# Mutations in a nanobody designed against a *Gymnopus androsaceus* protein

The target is the bacteriophage T5 Orf172 DNA-binding domain-containing protein from *Gymnopus androsaceus* JB14.

Target sequence: MARLRRSKAGCWARDTRRPYLKRLKAWDKAVKKFFTKRTRAGWIYIFFDGFFDGNAIFKLGKTNNLFRRIQEWDLYCPNPDRIWLEAFWVLNAIRTESLLHIALEELCEQRPRYICKCGIAHIEKFGFKGLLPLVTYEKRIRPLVARRVAMKLYRKRNQKQGNYWRQPES

Starting nanobody sequence, numbered sequentially along the chain: QVQLVESGGGLVQAGGSLRLSCAASGITISSSSMAWYRQDPGKQRALVARISIRGNALYDDSVKGRFTISRDNAKNTVHLQMNSLKPEDTAVYYCNAQDFERLKKYWGQGTQVTVSS

In silico complex, binder last:
């Protein structure tokens, strides 16, 4: 439970999308983030978390231990509607997550904050119109995510680390 | 009615191999994320391997390099090839489907894998 991210504010809000200029500032800050030696490889994961306010809700997060994180979500915040989509290994999970959250905020129809069935308001959930969540993911979300993840590792496809999309055969 | 039926478990000596199969009916797995879980007595089910709708596989570190998950959408089956088996791999193995068409999760009844020294 304590390992899942929650909003300290606890505020319910139908839509927390920021104005364009604030998103530009956040993007610039995130691009400059971690020019230091504190780069940390890890997983970027995505799941569908049901419908809220007529929108399909998607969560994008990061972890250094994907198997433990899946267990934590499913055990401490069970949601029968939750479906795990994909996870990508990246060389700088903190920076990548930050940039993807801003990009999803720009693309989505709603960025709600609400109390989950588990009693916690989990942040960085993004609402997308459409009745077919897999189609929405494949057409709108995945191209954004895969481009950010794959483009930095394109020339390193022979390396055996850090690229889920290019991982060796198991 | 949706069913997931596991097969291919059994008793095998350490260092041996088994191939688990999961046959699905009532859903089309091409729109499902498929996984294998294991359960030890008195413990909760633990993820062993997962394969996305695109065929990308994810493995627990303890089985990486030894186990291979695969899907055959034409036959509506998912498999777990288990090589270099160890006594620690002894457990009941469950097939799991997270189906995007029905927006539901399904479990099989499990198949026992026992690895003797």
């Amino acid at each position: 439970m304590a390992r899942l991210r929650r909003s300290k504010a606890g505020c319910w809000a139908r839509d927390t999308r920021r104005p364009y200029l604030k998103r530009l500032k956040a993007w610039d800050k995130a691009v400059k983030k971690f020019f230091t030696k504190r780069t940390r490889a890890g997983w970027i994961y995505i799941f569908f978390d049901g419908f809220f306010d007529g929108n399909a809700i998607f969560k994008l997060g990061k972890t250094n231990n994907l198997f433990r994180r899946i267990q934590e979500w499913d055990l401490y915040c069970p949601n029968p509607d939750r479906i795990w989509l994909e996870a990508f290994w990246v060389l700088n999970a903190i920076r990548t997550e930050s940039l993807l959250h801003i990009a999803l905020e720009e693309l989505c129809e709603q960025r709600p904050r609400y109390i989950c069935k588990c009693g916690i308001a989990h942040i960085e959930k993004f609402g997308f119109k459409g009745l077919l969540p897999l189609v929405t993911y494949e057409k709108r979300i995945r191209p954004l995510v895969a481009r950010r993840v794959a483009m930095k590792l394109y020339r390193k496809r022979n390396q055996k680390q850090g690229n889920y999309w290019r991982q060796p055969e198991s | 009615q949706v069913q997931l039926v596991e097969s291919g478990g059994g008793l095998v000596q350490a260092g041996g191999s088994l191939r688990l199969s999961c046959a699905a009916s009532g859903i089309t797995i091409s729109s499902s994320s498929m996984a294998w879980y294991r359960q030890d007595p008195g413990k909760q089910r633990a993820l062993v391997a997962r394969i996305s709708i695109r065929g990308n596989a994810l493995y627990d570190d303890s089985v990486k390099g030894r186990f291979t998950i695969s899907r055959d959408n034409a036959k509506n089956t998912v498999h777990l090839q288990m090589n270099s088996l160890k006594p620690e791999d002894t457990a009941v193995y469950y097939c799991n489907a997270q189906d995007f068409e029905r927006l539901k999760k399904y479990w099989g009844q499990g198949t026992q894998v026992t690895v003797s020294s």

All structures and effects on binding described here are computational predictions rather than measurements.

## R54I

According to the prediction, R54I makes the binder far worse at holding the target. In the starting design, which is the initial baseline, R54 of CDR2 forms a salt bridge with target E138 and rests against target R142 despite their shared positive charge. Isoleucine is shorter and has no polar group to offer the glutamate. This may explain the loss, although the mutant cannot be placed reliably on the target.

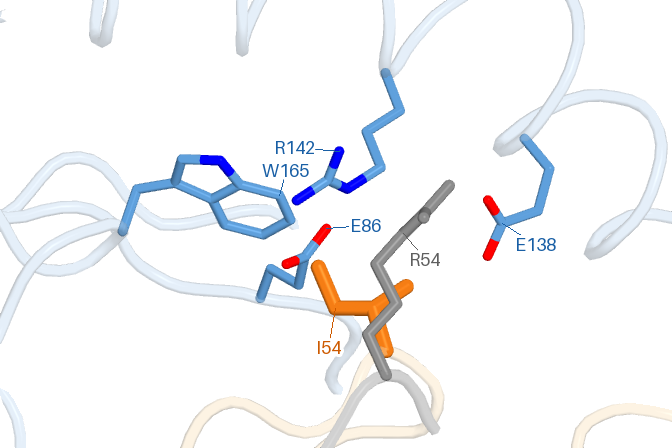
R54I overlaid on the baseline pose, with the old side chain in gray, the new one in orange, and target E86, E138, R142 and W165 in blue. Here and below, any dashes link polar atoms that lie close in one sampled model; some don't hold up in repeat predictions, and the text doesn't count them.

## S52H and L103R

The model suggests that S52H and L103R together leave affinity lower than before. In the baseline, S52 of CDR2 only grazes target L85 and E86, while L103 of CDR3 lies against target P133. A charged arginine may suit that nonpolar ring poorly, or histidine may fit badly in place of the small serine. The mutant's pose is uncertain, and neither mutation can be blamed separately.

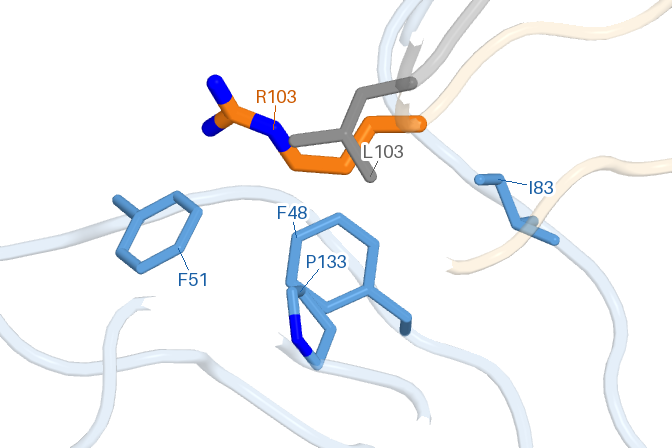
L103R beside target F48, F51, I83 and P133.

## D99S

Relative to the baseline, D99S is predicted to be highly beneficial for binding. This CDR3 residue makes only marginal contact with target I83, whether as aspartate or serine, but its binder neighbor F100 gains packing against target P133. The benefit may therefore be indirect: removing a charge beside a hydrophobic surface could let the loop settle more closely. D99S is carried forward into the baseline.

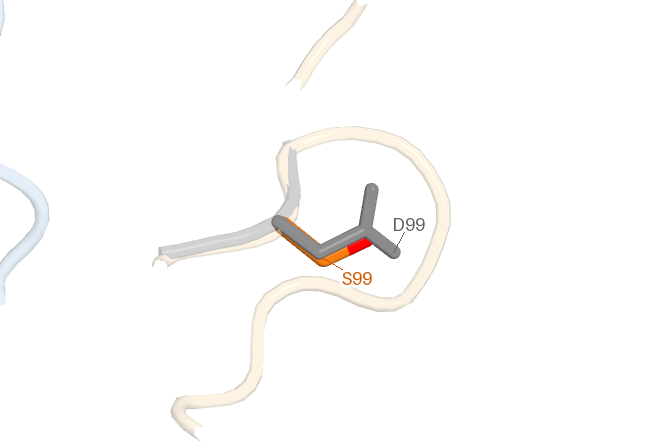
D99S, with no target residue near enough to be drawn.

## K105Y

K105Y is expected to destabilize the complex severely. K105, in CDR3, lies along target R82 and hydrogen bonds to its backbone. A flexible lysine can bring its amine to a backbone carbonyl along a path that a rigid tyrosine probably cannot follow. Without a dependable pose for the mutant, this explanation remains tentative.

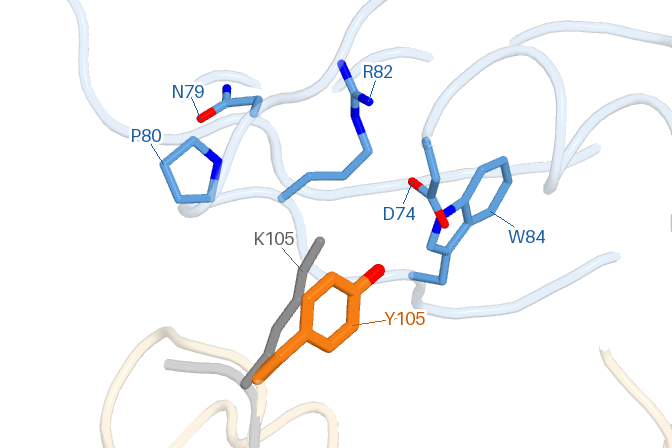
K105Y overlaid on the baseline pose, with target D74, N79, P80, R82 and W84.

## I53K

By the prediction, I53K weakens the binder's hold on the target. I53 of CDR2 packs against target L134, a natural pairing of aliphatic side chains, whereas lysine only brushes it. Binder F100 also loses its packing with target F48 and P133. Because I53 and F100 both meet target L134, a charge here plausibly disturbs a shared hydrophobic patch.

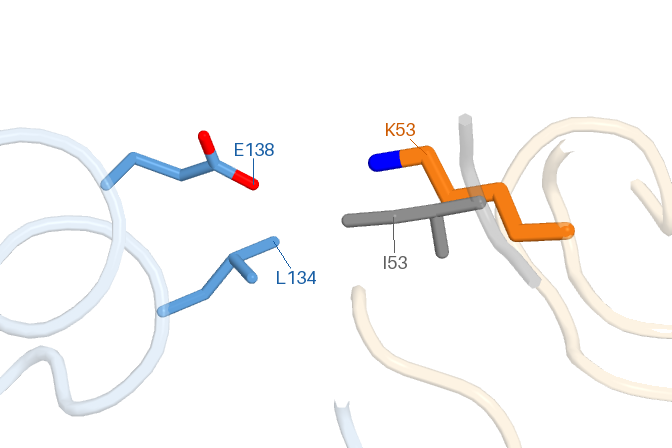
I53K beside target L134 and E138.

## R54S

The model suggests that R54S leaves affinity much lower than before. Serine finds a hydrogen bond to target E86, but gives up the arginine's salt bridge with target E138 and its packing against target R142. Taken with R54I, this implies that the position needs both reach and a polar tip, and that a bond to another glutamate is no substitute.

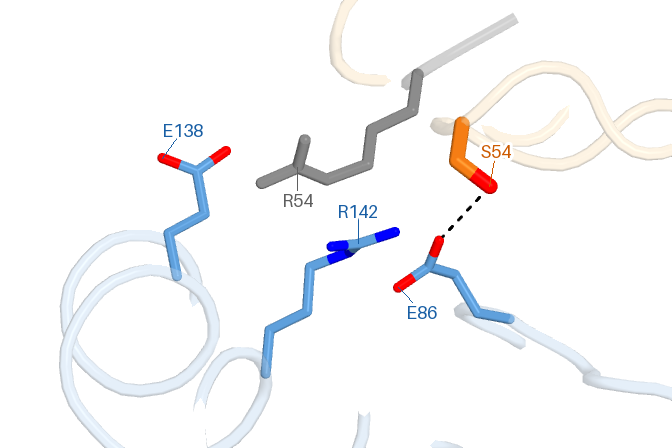
R54S with target E86, E138 and R142.

## L103G

Compared with the baseline, L103G is predicted to be highly detrimental to binding. Glycine removes the side chain that covers target P133, and the model finds no convincing placement for the mutant. Both the lost nonpolar contact and a more flexible CDR3 backbone could contribute. Unlike the earlier paired mutation, this one isolates the value of the leucine.

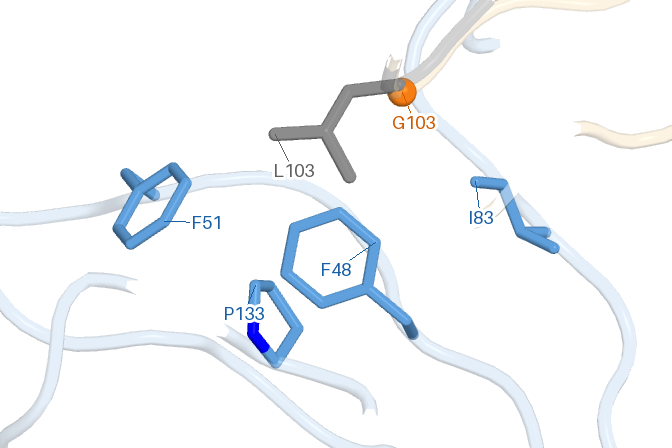
L103G superimposed on the baseline pose, with target F48, F51, I83 and P133.

## S31M and Y59F

Together, S31M and Y59F leave the computed stability of the complex about the same. S31 of CDR1 grazes target L134, and methionine makes no consistent contact in its place. In CDR2, residue 59 skims target F67 with or without its hydroxyl. Both positions appear peripheral, and the loss of packing between binder L58 and target W43 carries no evident net cost. Neither mutation is retained.

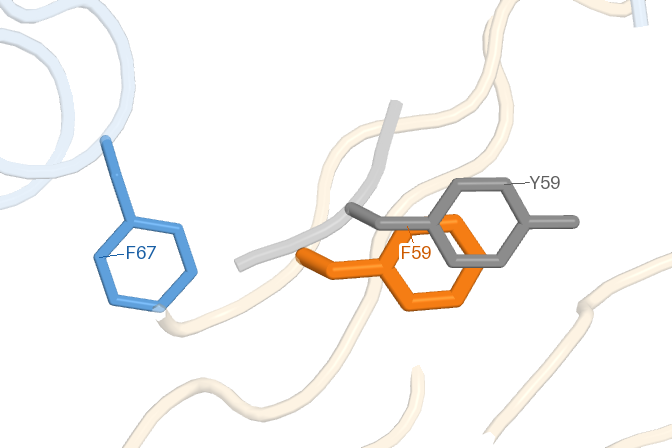
Y59F beside target F67.

## A57H

According to the prediction, A57H leaves the binder far less able to hold the target. A57 of CDR2 has only slight contact with target R166, whereas the backbone of H57 hydrogen bonds to that of target W165. Elsewhere, however, binder L58 loses its packing with target W43, and binder F100 with target F48 and P133. Accommodating the larger residue seems to cost more in hydrophobic contact than the new bond returns.

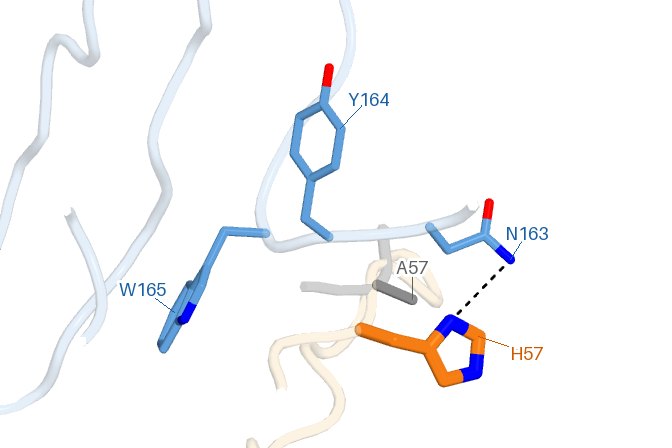
A57H with target N163, Y164 and W165.

## N56V

The model suggests that N56V leaves affinity roughly where it was. In the current baseline, N56 of CDR2 lightly touches target E86, while valine instead packs against target W43. Binder L103 gains contact with target F51, but binder I53 loses its packing with target L134. These nonpolar gains and losses may cancel, and the baseline keeps N56.

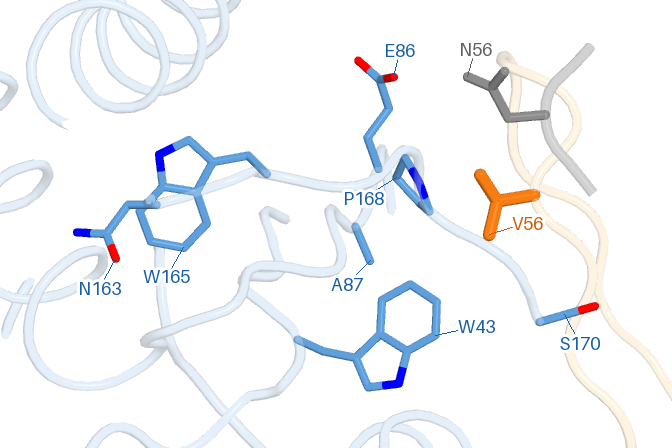
N56V among target residues including W43, E86, A87 and W165.

## Q98W

Relative to the baseline, Q98W is expected to harm binding greatly. Q98 of CDR3 rests on target I83 and hydrogen bonds to the backbone of target W84. Tryptophan packs against both residues but loses the bond, and the binder shifts on the target.

In the shifted pose, binder L103 gains target F51, but binder R54 approaches the like charge of target R166. Packing is also lost between binder L58 and target W43, and between binder F100 and target F48 and P133. The indole is probably too bulky for a site that suits a slender amide.

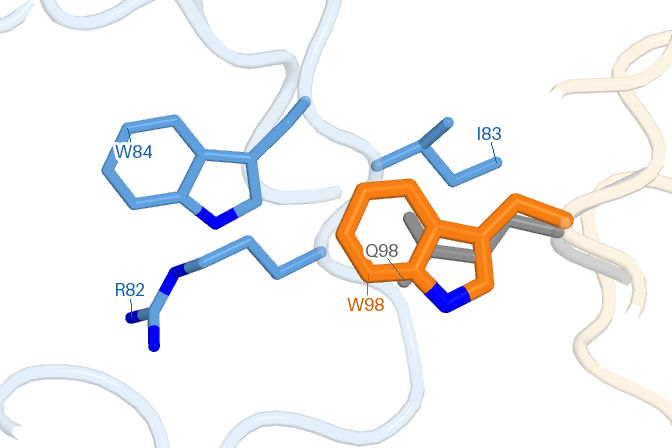
Q98W with target R82, I83 and W84.

## R54Y

R54Y is predicted to stabilize the complex. Tyrosine replaces the salt bridge to target E138 with a hydrogen bond and packs against target E86, Y137, E138 and R142. It also removes the positive charge that sat beside target R142.

The losses with isoleucine and serine are therefore unlikely to reflect a need for charge. Arginine and tyrosine share the length and polarity to engage target E138, and tyrosine appears to add broader packing without the repulsion. R54Y joins D99S in the baseline.

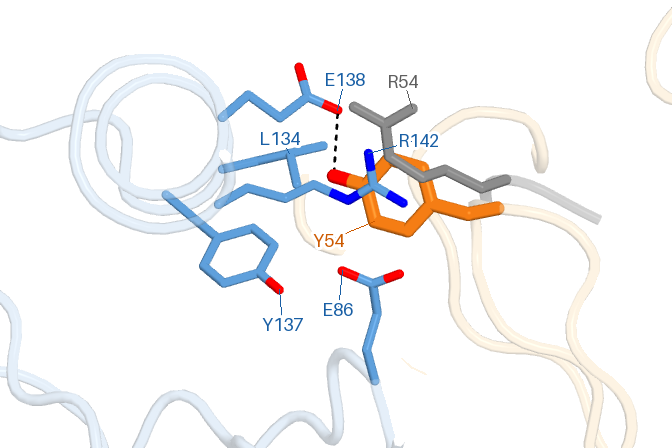
R54Y with target E86, L134, Y137, E138 and R142.

## I53W and Q98I

In the prediction, I53W and Q98I together make the binder much worse at holding the target. Tryptophan may crowd the spot where I53 meets target L134, and an isoleucine side chain cannot reproduce the hydrogen bond from Q98 to the backbone of target W84. The mutant has no reliable pose, and either mutation or both could be responsible.

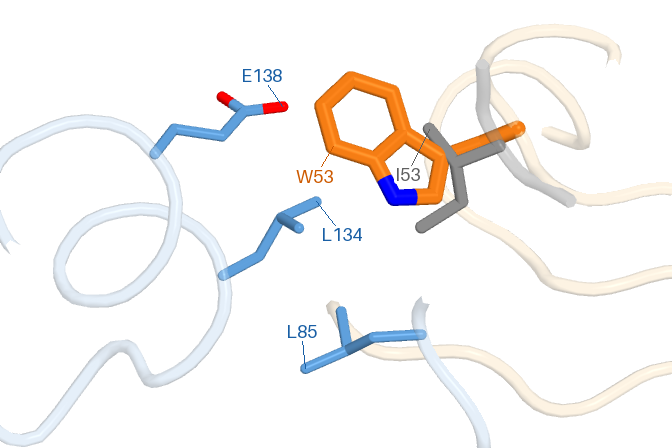
I53W overlaid on the baseline pose, with target L85, L134 and E138.

## S33T and S52E

The model suggests that S33T and S52E together leave affinity higher than before. The original serines make only glancing contacts, S33 of CDR1 with target W84 and S52 of CDR2 with target L85. T33 now hydrogen bonds to the backbone of target W84, while E52 bonds to the backbone of target A87 and packs against target E86. Binder R50 also gains packing with target I70.

The new contacts apparently outweigh the repulsion between binder E52 and target E86, although the benefit cannot be assigned to either mutation alone. Both enter the baseline.

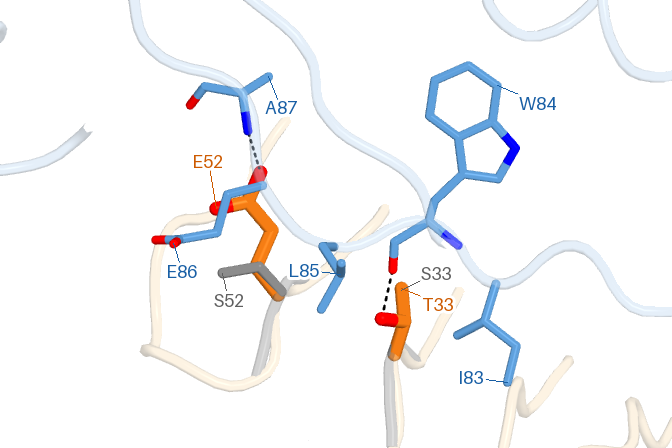
S52E and S33T along target I83, W84, L85, E86 and A87.

## F100Q

Against this baseline, F100Q is predicted to be strongly detrimental to binding. The ring of F100 in CDR3 sits among target F48, I83, L85, P133 and L134. Glutamine hydrogen bonds to the backbone of target L85 but keeps packing only with the leucines.

Binder Y37 gains a hydrogen bond to target D74, while binder T33 loses its bond to target W84 and binder E52 parts from target E86. The added polar contacts seem a poor exchange for an aromatic ring in a hydrophobic site, and F100 is retained.

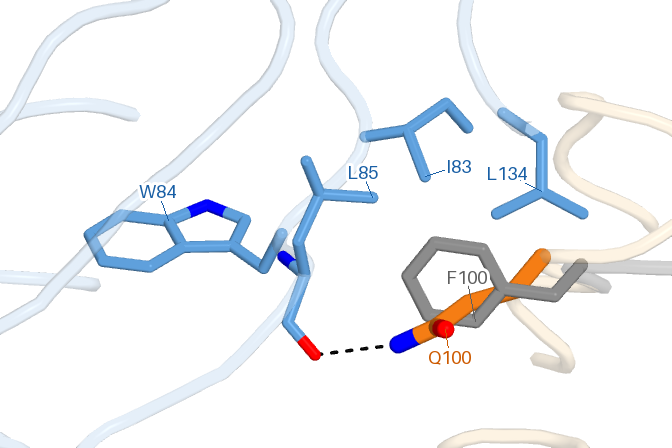
F100Q with the baseline binder overlaid on the mutant's pose, showing target I83, W84, L85 and L134.

## The resulting design

The best design carries S33T, S52E, R54Y and D99S. It is predicted to bind far better than the starting nanobody, and its interface is modelled with confidence.

Final sequence: QVQLVESGGGLVQAGGSLRLSCAASGITISSSTMAWYRQDPGKQRALVARIEIYGNALYDDSVKGRFTISRDNAKNTVHLQMNSLKPEDTAVYYCNAQSFERLKKYWGQGTQVTVSS

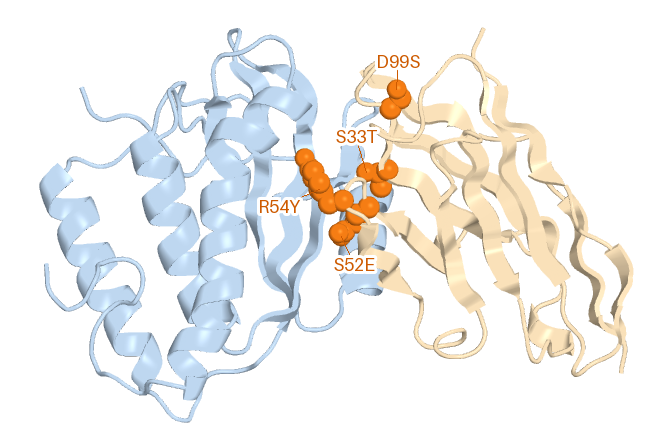
The final complex, with the target in pale blue, the binder in pale orange and the side chains that differ from the start as orange spheres.

## What the predictions favor against this target

The predictions favor a binder that covers the hydrophobic patch formed by target F48, I83, L85, P133 and L134. On the binder, this calls for an aromatic F100 flanked by aliphatic I53 and L103, with a small, neutral serine preferred to aspartate at position 99. Binder L47, R50, L58 and D60 add packing around target F67 and I70, although their preferences are untested.

Polar contacts are favored where they fit alongside this packing. Binder position 54 does best with tyrosine, which reaches target E138 without opposing the charge of target R142. Exposed target backbone supplies the other anchors: W84 for binder T33 and Q98, A87 for binder E52, and N79 and R82 for binder K105. These sites appear to suit hydrogen-bonding side chains without bulky rings.

On the binder, the predictions argue against lysine at 53, short side chains at 54, glutamine at 100, glycine at 103, and the aromatic replacements tried at 57, 98 and 105. More generally, they favor judging a mutation across the whole interface, since a new hydrogen bond repeatedly fails to compensate when established packing is lost.